Client: What surface of the target does the binder cover?

Consultant: The target is a PLD phosphodiesterase domain-containing protein from Campylobacterales. The modelled site spans the ends of two helices, nearby loops and part of a strand. Every structure and effect on binding here is computed, not measured.

Client: These are the sequences, each numbered sequentially, without antibody numbering.

Target: MDTTVIKLFATLIDTSNFNAKNKAFKENIEKFSNLTAEAIQKQVNLELDLSEGATIETAQHKEYLLYALKNAKQAVYIHSPWVRHKVVKEYEKDIESALQKGIKVSIKYGLKPRNRFEKAPIDPESKMLFDKWDKSYPNFKANTDDNHSKILICDDEFMIVGSFNWLSFGGLADKDGDIRGETSSVVKNLDSIQKEIDKFKK

Starting nanobody: QVQLQESGGGLVQPGGSLRLSCAASGDVLSIKVLGWYRQSPGKQRELVATINSEGGTNHVYSVKGRFTISRENAKNAWYLQMNSLKPEDTGVYYCHAKINAWLDSWGQGTQVTVSS

This is the structural model for those sequences.
């Protein structure tokens, strides 16, 4: 992260600490914050490695999902065997924004429990969010698939395949500071991407 | 089974208005959300507006404030009121009913042309 991004971040902290006494001051803070957020997002987008075969480590995965939700022009496809509300709620606004723009969001999940004591593949709170979106947005689809794959697809631009559970793992250190290691690869081959998209089509 | 029939398309000058209608027959109560889509020449079909069974609506940014989706329950009909039409609104408009995750229905489409 270069000096420009650090400087913009420090400016944001300073403006957030000011006491906004009048409307003009508040409007200037909001305008400046919006411009700064746009600059940061542009810098993050430039730093994502979307080349064929790029390796993605645990902590990087969240930024690829956020990138897909914010930048897709047609569709985002997500396969996550498990779905947990703690993770889904971090993307809730981004998913809703994509849906409101008319972007397709298609989710596959539902690896079957091995016995009656294992947790269901989706928790009740996440199911409520999926039901809300399914009821409100024809461009939202969620289907069960008893499959352990972990896949993210943005349009036909890139696919990410690996070990990261997109909607059940946050990619952050636990309370003891340990991070579960997950690795994925970027796939740019159009035929490979299209084959996986076809699995979401019905 | 749900069948959808669009009507109300046509030729209109920029700044004009049209009202599209979507009449539904069959198992109409099964419709979870109804949407209007449009397809411009050489482009993919895109969502324009939705209305769910509770009356909640969503309009994409490019039409917000100009287009209004509505429902008339007594007639099993849905409407898209299109005001302040622009040439870029030209395309085939489709009515779409989502029933569940694997079942939906499309109308045949109605042409809207906005030109001087």
């Amino acid at each position: 992260m270069d000096t420009t991004v650090i400087k913009l971040f420090a400016t944001l902290i300073d403006t957030s600490n000011f006491n906004a006494k009048n409307k003009a001051f508040k409007e200037n803070i909001e305008k400046f914050s919006n411009l700064t957020a746009e600059a940061i997002q542009k810098q993050v987008n430039l730093e994502l490695d979307l080349s064929e075969g790029a390796t993605i480590e645990t902590a990087q995965h969240k930024e690829y999902l956020l990138y897909a939700l914010k930048n897709a022009k047609q569709a985002v496809y997500i396969h996550s065997p498990w779905v947990r509300h703690k993770v889904v709620k971090e993307y809730e606004k981004d998913i809703e924004s994509a849906l409101q723009k008319g972007i397709k969001v298609s989710i596959k999940y539902g690896l079957k429990p091995r016995n009656r004591f294992e947790k269901a593949p989706i928790d009740p709170e996440s199911k409520m969010l999926f039901d809300k979106w399914d009821k409100s947005y024809p461009n939202f689809k969620a289907n069960t698939d008893d499959n352990h794959s972990k896949i993210l697809i943005c349009d036909d631009e890139f696919m990410i395949v690996g070990s990261f559970n997109w909607l059940s793992f946050g990619g952050l250190a636990d309370k003891d500071g340990d991070i579960r290691g997950e690795t994925s690869s970027v796939v740019k081959n159009l035929d490979s991407i299209q084959k996986e998209i076809d699995k979401f089509k019905k | 089974q749900v069948q959808l029939q669009e009507s109300g398309g046509g030729l209109v000058q920029p700044g004009g208005s049209l009202r599209l209608s979507c009449a539904a027959s069959g198992d109409v109560l099964s419709i979870k959300v109804l949407g209007w889509y449009r397809q411009s020449p050489g482009k993919q079909r895109e969502l324009v507006a939705t209305i769910n069974s509770e009356g909640g609506t969503n309009h994409v940014y490019s039409v917000k404030g100009r287009f209004t989706i509505s429902r008339e329950n007594a007639k099993n009909a849905w409407y898209l009121q299109m005001n302040s039409l622009k040439p870029e609104d030209t395309g085939v408009y489709y009515c779409h009913a989502k029933i569940n995750a694997w079942l939906d229905s499309w109308g045949q489409g109605t042409q809207v042309t906005v030109s001087s």

The first round changes the binder's threonine 50 to leucine, in CDR2. How does it fare?

Consultant: It ranks worse. Neither version has a reliable placement on the target, so contacts cannot explain why. The starting sequence remains our working design, the best so far.

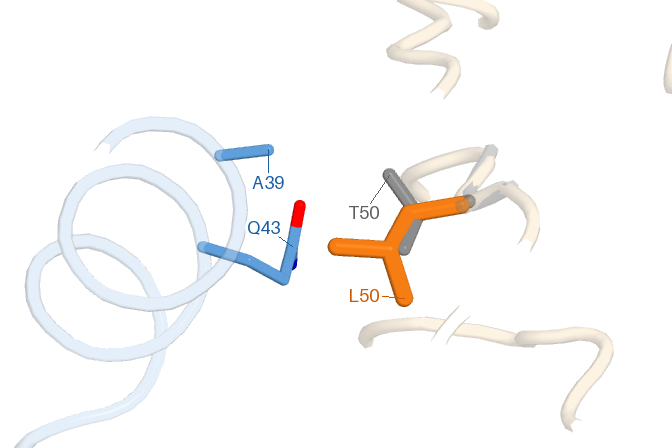
Threonine 50 to leucine near target Ala39 and Gln43, with the old binder overlaid on the new pose; close-ups show the old side chain gray, the new orange and target residues blue. Here and below, any dashes link polar atoms that lie close in one sampled model; some don't hold up in repeat predictions, and the text doesn't count them.

Client: And valine 33 to histidine, in CDR1?

Consultant: That is expected to reduce affinity. A small hydrophobic side chain becomes a polar ring, but with both poses uncertain, the cause is unclear.

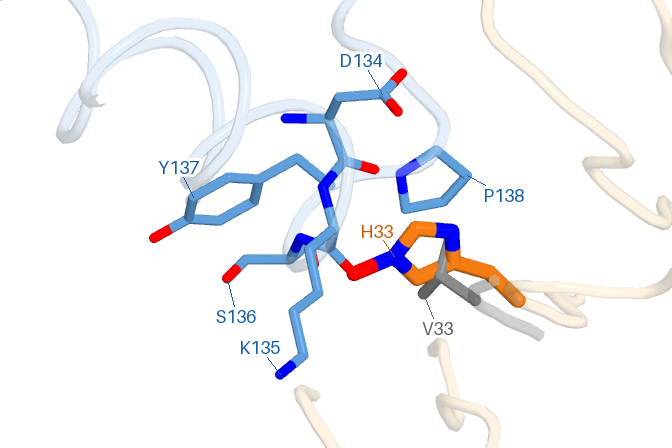
Valine 33 to histidine, with target Asp134 through Pro138.

Client: What about lysine 98 to asparagine, in CDR3?

Consultant: It also ranks worse. The replacement gives up length and positive charge, though there is still no dependable pose to interpret.

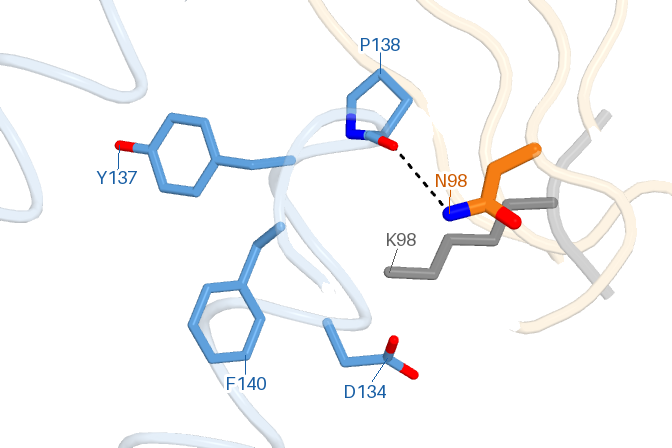
Lysine 98 to asparagine, with target Asp134, Tyr137, Pro138 and Phe140.

Client: Alanine 101 to valine, in the same loop?

Consultant: Predicted affinity falls. Valine adds a branch near the backbone, but neither version docks clearly enough to say whether that matters.

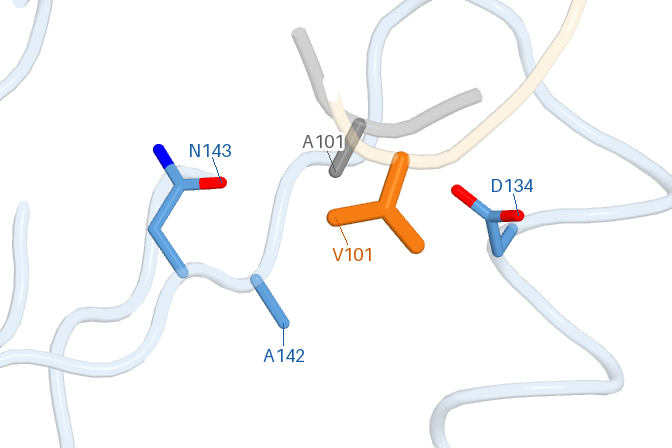
Alanine 101 to valine, with target Asp134, Ala142 and Asn143.

Client: How does aspartate 104 to threonine do, also in CDR3?

Consultant: It ranks better and becomes the working design. The binder now has a credible pose, yet Thr104 makes no consistent contact with the target. Removing the negative charge may help indirectly, perhaps through the loop's shape.

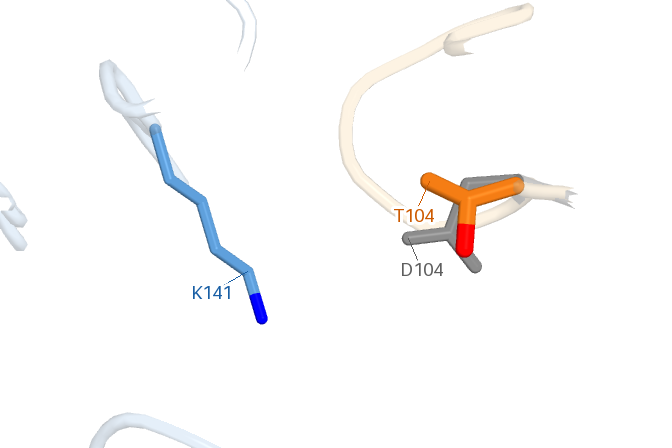
Aspartate 104 to threonine, with target Lys141.

Client: On that design, what does alanine 101 to histidine do?

Consultant: It is expected to reduce affinity. Ala101 only grazes target Lys141, Ala142 and Asn143, and with histidine the pose becomes uncertain again. Those faint contacts offer no explanation.

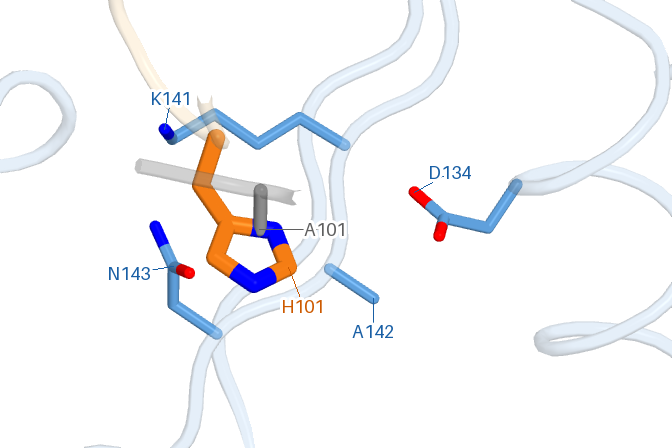
Alanine 101 to histidine, with target Asp134, Lys141, Ala142 and Asn143.

Client: And asparagine 58 to arginine, in CDR2?

Consultant: This ranks worse. Asn58 hydrogen-bonds to the backbone of target Gln100 and rests against Gln100 and Tyr137. With arginine the binder loses its defined placement, possibly because a long, charged side chain cannot reproduce that close fit.

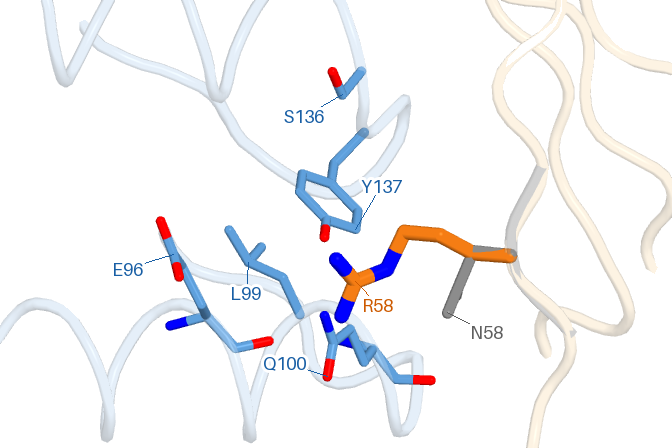
Asparagine 58 to arginine, overlaid on the earlier pose, with target Glu96, Leu99, Gln100, Ser136 and Tyr137.

Client: What happens with threonine 50 to tryptophan?

Consultant: It is expected to enhance affinity greatly, and we carry it forward. Thr50 touches just target Pro138, whereas Trp50 lies against Gln100, Tyr137 and Pro138 and hydrogen-bonds to the Ser136 backbone. Leucine ranked worse here, albeit in the starting sequence, so I infer that a broad ring with a hydrogen-bond donor matters more than hydrophobicity alone.

Elsewhere, binder Lys98 gains packing with target Asp134, and binder Trp102 a hydrogen bond to Asn143. The gain comes despite lost hydrogen bonds from binder Asn52 and Asn58, and a lost salt bridge from binder Glu54 to target Lys135.

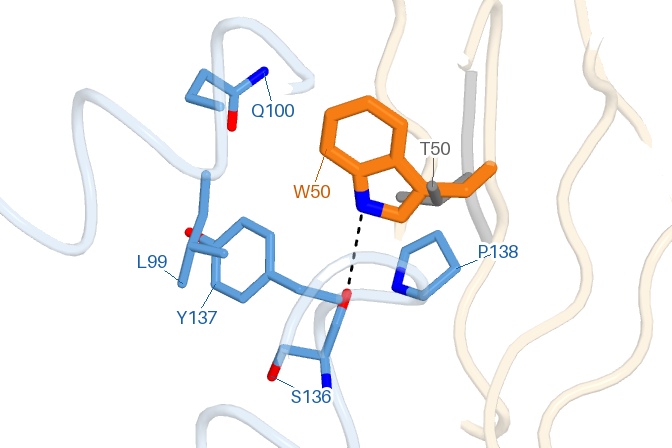
Threonine 50 to tryptophan, with target Leu99, Gln100, Ser136, Tyr137 and Pro138.

Client: Histidine 59 to glutamate, in CDR2?

Consultant: The ranking is essentially unchanged, so His59 stays. Either residue merely brushes target Gln100, which suggests a peripheral position. Binder Val33 loses contact with target Ser136 at no evident cost.

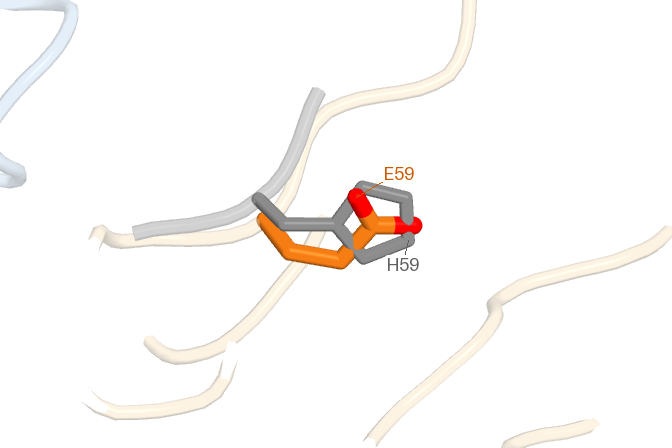
Histidine 59 to glutamate, with no target residue near enough to draw.

Client: What comes of lysine 98 to histidine?

Consultant: It ranks far worse. Lys98 forms a salt bridge with target Asp134, hydrogen-bonds to the backbones of Asp134, Tyr137 and Phe140, and leans on Asp134 and Pro138. Histidine leaves no trustworthy pose. Like asparagine, it is shorter and largely uncharged, so the site probably needs lysine's reach and an ammonium group to serve those backbone oxygens.

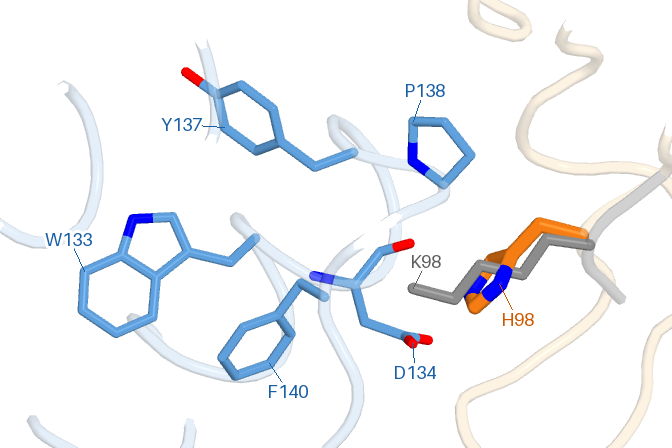
Lysine 98 to histidine, overlaid on the earlier pose, with target Trp133, Asp134, Tyr137, Pro138 and Phe140.

Client: And alanine 101 to methionine?

Consultant: Expected affinity stays about level, and alanine is kept. Ala101 hardly reaches the target, while Met101 nestles against target Phe130, Asp131, Asp134 and Ala142 and hydrogen-bonds to Asp134 through its own backbone. More contact does not guarantee a better ranking.

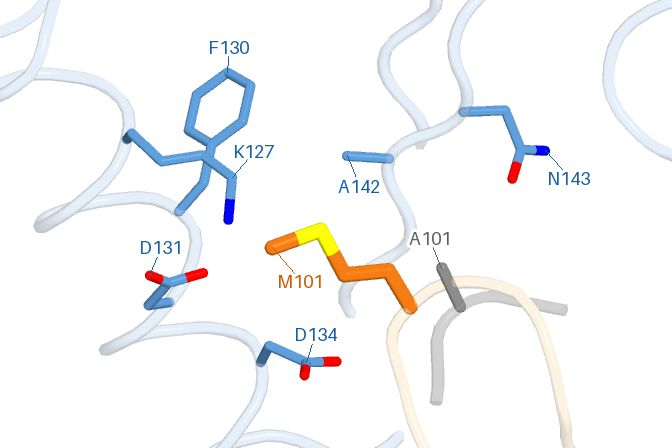
Alanine 101 to methionine, with target Lys127, Phe130, Asp131, Asp134, Ala142 and Asn143.

Client: How about lysine 32 to tyrosine, in CDR1?

Consultant: It is expected to enhance affinity, so it joins the working design. Lys32 makes a salt bridge with target Asp134 and touches Lys135. Tyr32 hydrogen-bonds to Asp134 instead and lies against both. Plausibly, the ring keeps a polar link while removing a positive charge beside the target's lysine.

Binder Ser53 also gains hydrogen bonds to the Lys135 backbone, and Asn52 meets target Ser136. On the other side, the binder loses Val33's contact with Ser136, Lys98's packing with Asp134 and Trp102's bond to Asn143.

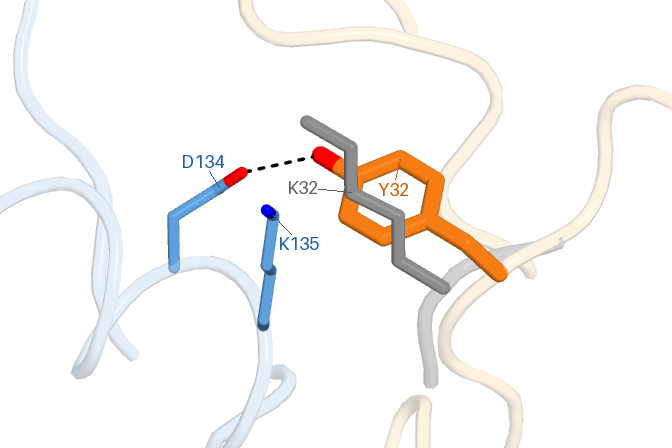
Lysine 32 to tyrosine, with target Asp134 and Lys135.

Client: What does serine 53 to arginine do, in CDR2?

Consultant: It ranks worse. Ser53 sits against target Lys135 and bonds to its backbone, partly through its own main chain. Arg53 holds no lasting contact, and binder Val33 and Asn52 lose their contacts with Lys135 and Ser136. New interactions from binder Asn58, Lys98 and Ala101 do not compensate. A long side chain may prevent the backbones from meeting.

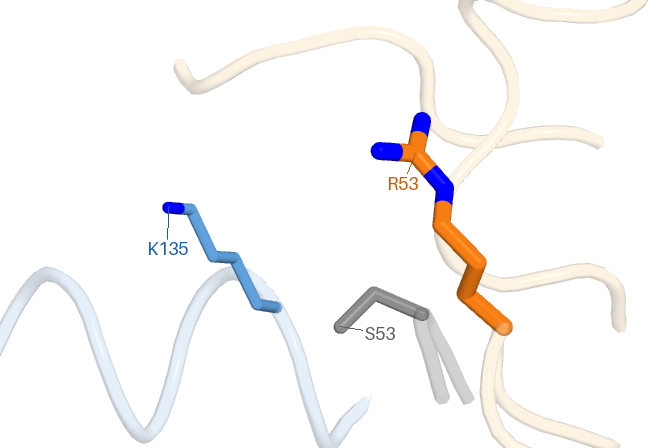
Serine 53 to arginine, with target Lys135.

Client: And next door, asparagine 52 to serine?

Consultant: The two rank about equally, and Asn52 stays. Both rest on target Ser136, so either small polar residue seems adequate.

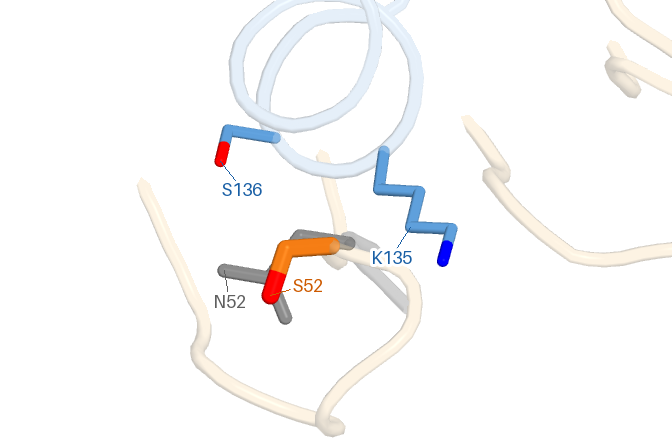
Asparagine 52 to serine, with target Lys135 and Ser136.

Client: What if we change tryptophan 50 to threonine?

Consultant: That is expected to reduce affinity sharply. Thr50 still bonds to the target's Ser136 backbone, but the ring's packing with Gln100, Tyr137 and Pro138 disappears. The pose shifts, and binder Tyr37 replaces Leu47 against target Gly102, Pro138 and Asn139. Since the hydrogen bond survives, the ring's broad contact looks like tryptophan's main contribution.

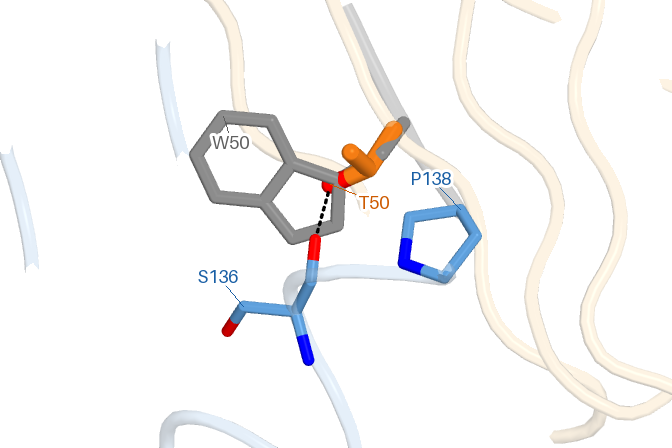
Tryptophan 50 to threonine, with the old binder overlaid on the new pose and target Ser136 and Pro138 drawn.

Client: How does alanine 101 to tyrosine compare?

Consultant: Predicted affinity is much the same, so alanine remains. Ala101 has no persistent contact here, while Tyr101 reaches target Asp134 and Ala142. As with methionine, the added contact brings no clear benefit.

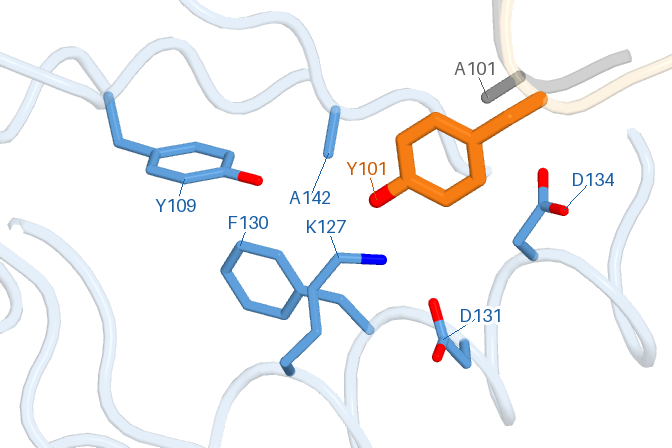
Alanine 101 to tyrosine, with target Tyr109, Lys127, Phe130, Asp131, Asp134 and Ala142.

Client: And serine 53 to glutamine?

Consultant: It ranks worse. Gln53 loses serine's hold on target Lys135. Binder Tyr32 loses its bond to Asp134, and Val33 and Asn52 lose contacts too, despite gains at Asn58 and Lys98. Neutral glutamine behaves much like arginine, which points to size more than charge.

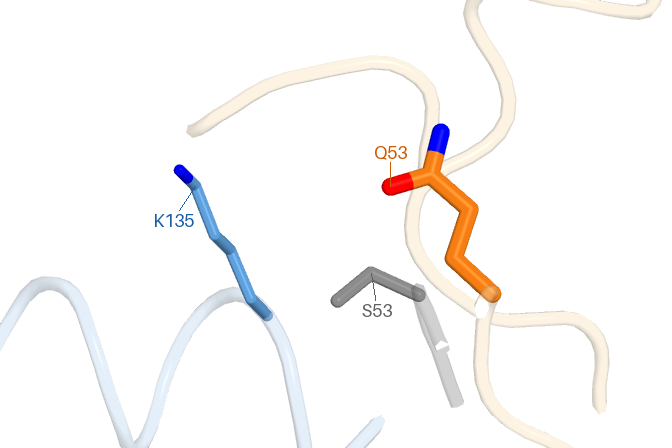
Serine 53 to glutamine, with target Lys135.

Client: Which design is best overall?

Consultant: The one combining aspartate 104 to threonine, threonine 50 to tryptophan and lysine 32 to tyrosine. It ranks far better than the start and has a confidently predicted interface.

Its sequence is: QVQLQESGGGLVQPGGSLRLSCAASGDVLSIYVLGWYRQSPGKQRELVAWINSEGGTNHVYSVKGRFTISRENAKNAWYLQMNSLKPEDTGVYYCHAKINAWLTSWGQGTQVTVSS

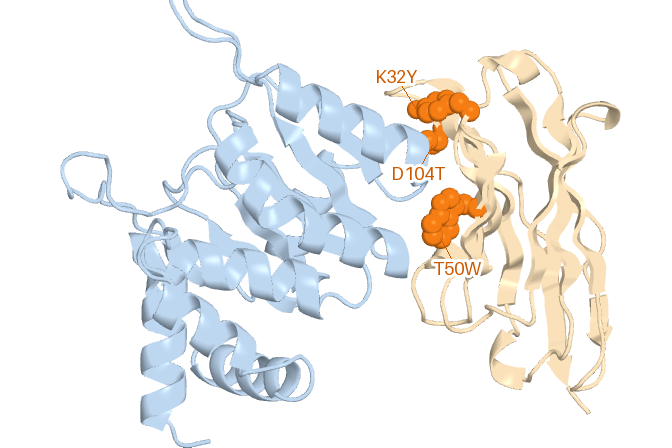
The final complex, with the target pale blue, the binder pale orange and side chains that differ from the start as orange spheres.

Client: So what does this target want from a binder?

Consultant: The predictions favor gripping the target from Asp134 to Phe140, especially its backbone. On the binder, that means a broad aromatic ring at 50, covering target Gln100, Tyr137 and Pro138, and a long, positive lysine at 98, reaching Asp134 and the nearby backbone oxygens. They also favor tyrosine at 32, against Asp134 and Lys135, and a small serine at 53, close to the Lys135 backbone. Threonine is preferred to aspartate at 104, apparently indirectly.

Binder Val33, His96 and framework Leu47 surround target Pro138, and framework Gln44 touches target Gln74, though of these only Val33 is tested. Positions 52 and 59 tolerate the replacements tried, and extra bulk at 101 brings no predicted gain.

The predictions argue against shrinking Trp50, shortening or neutralizing Lys98, and putting long side chains at 53. Histidine at 33, arginine at 58, and valine or histidine at 101 are also disfavored, though only in earlier designs and with uncertain poses.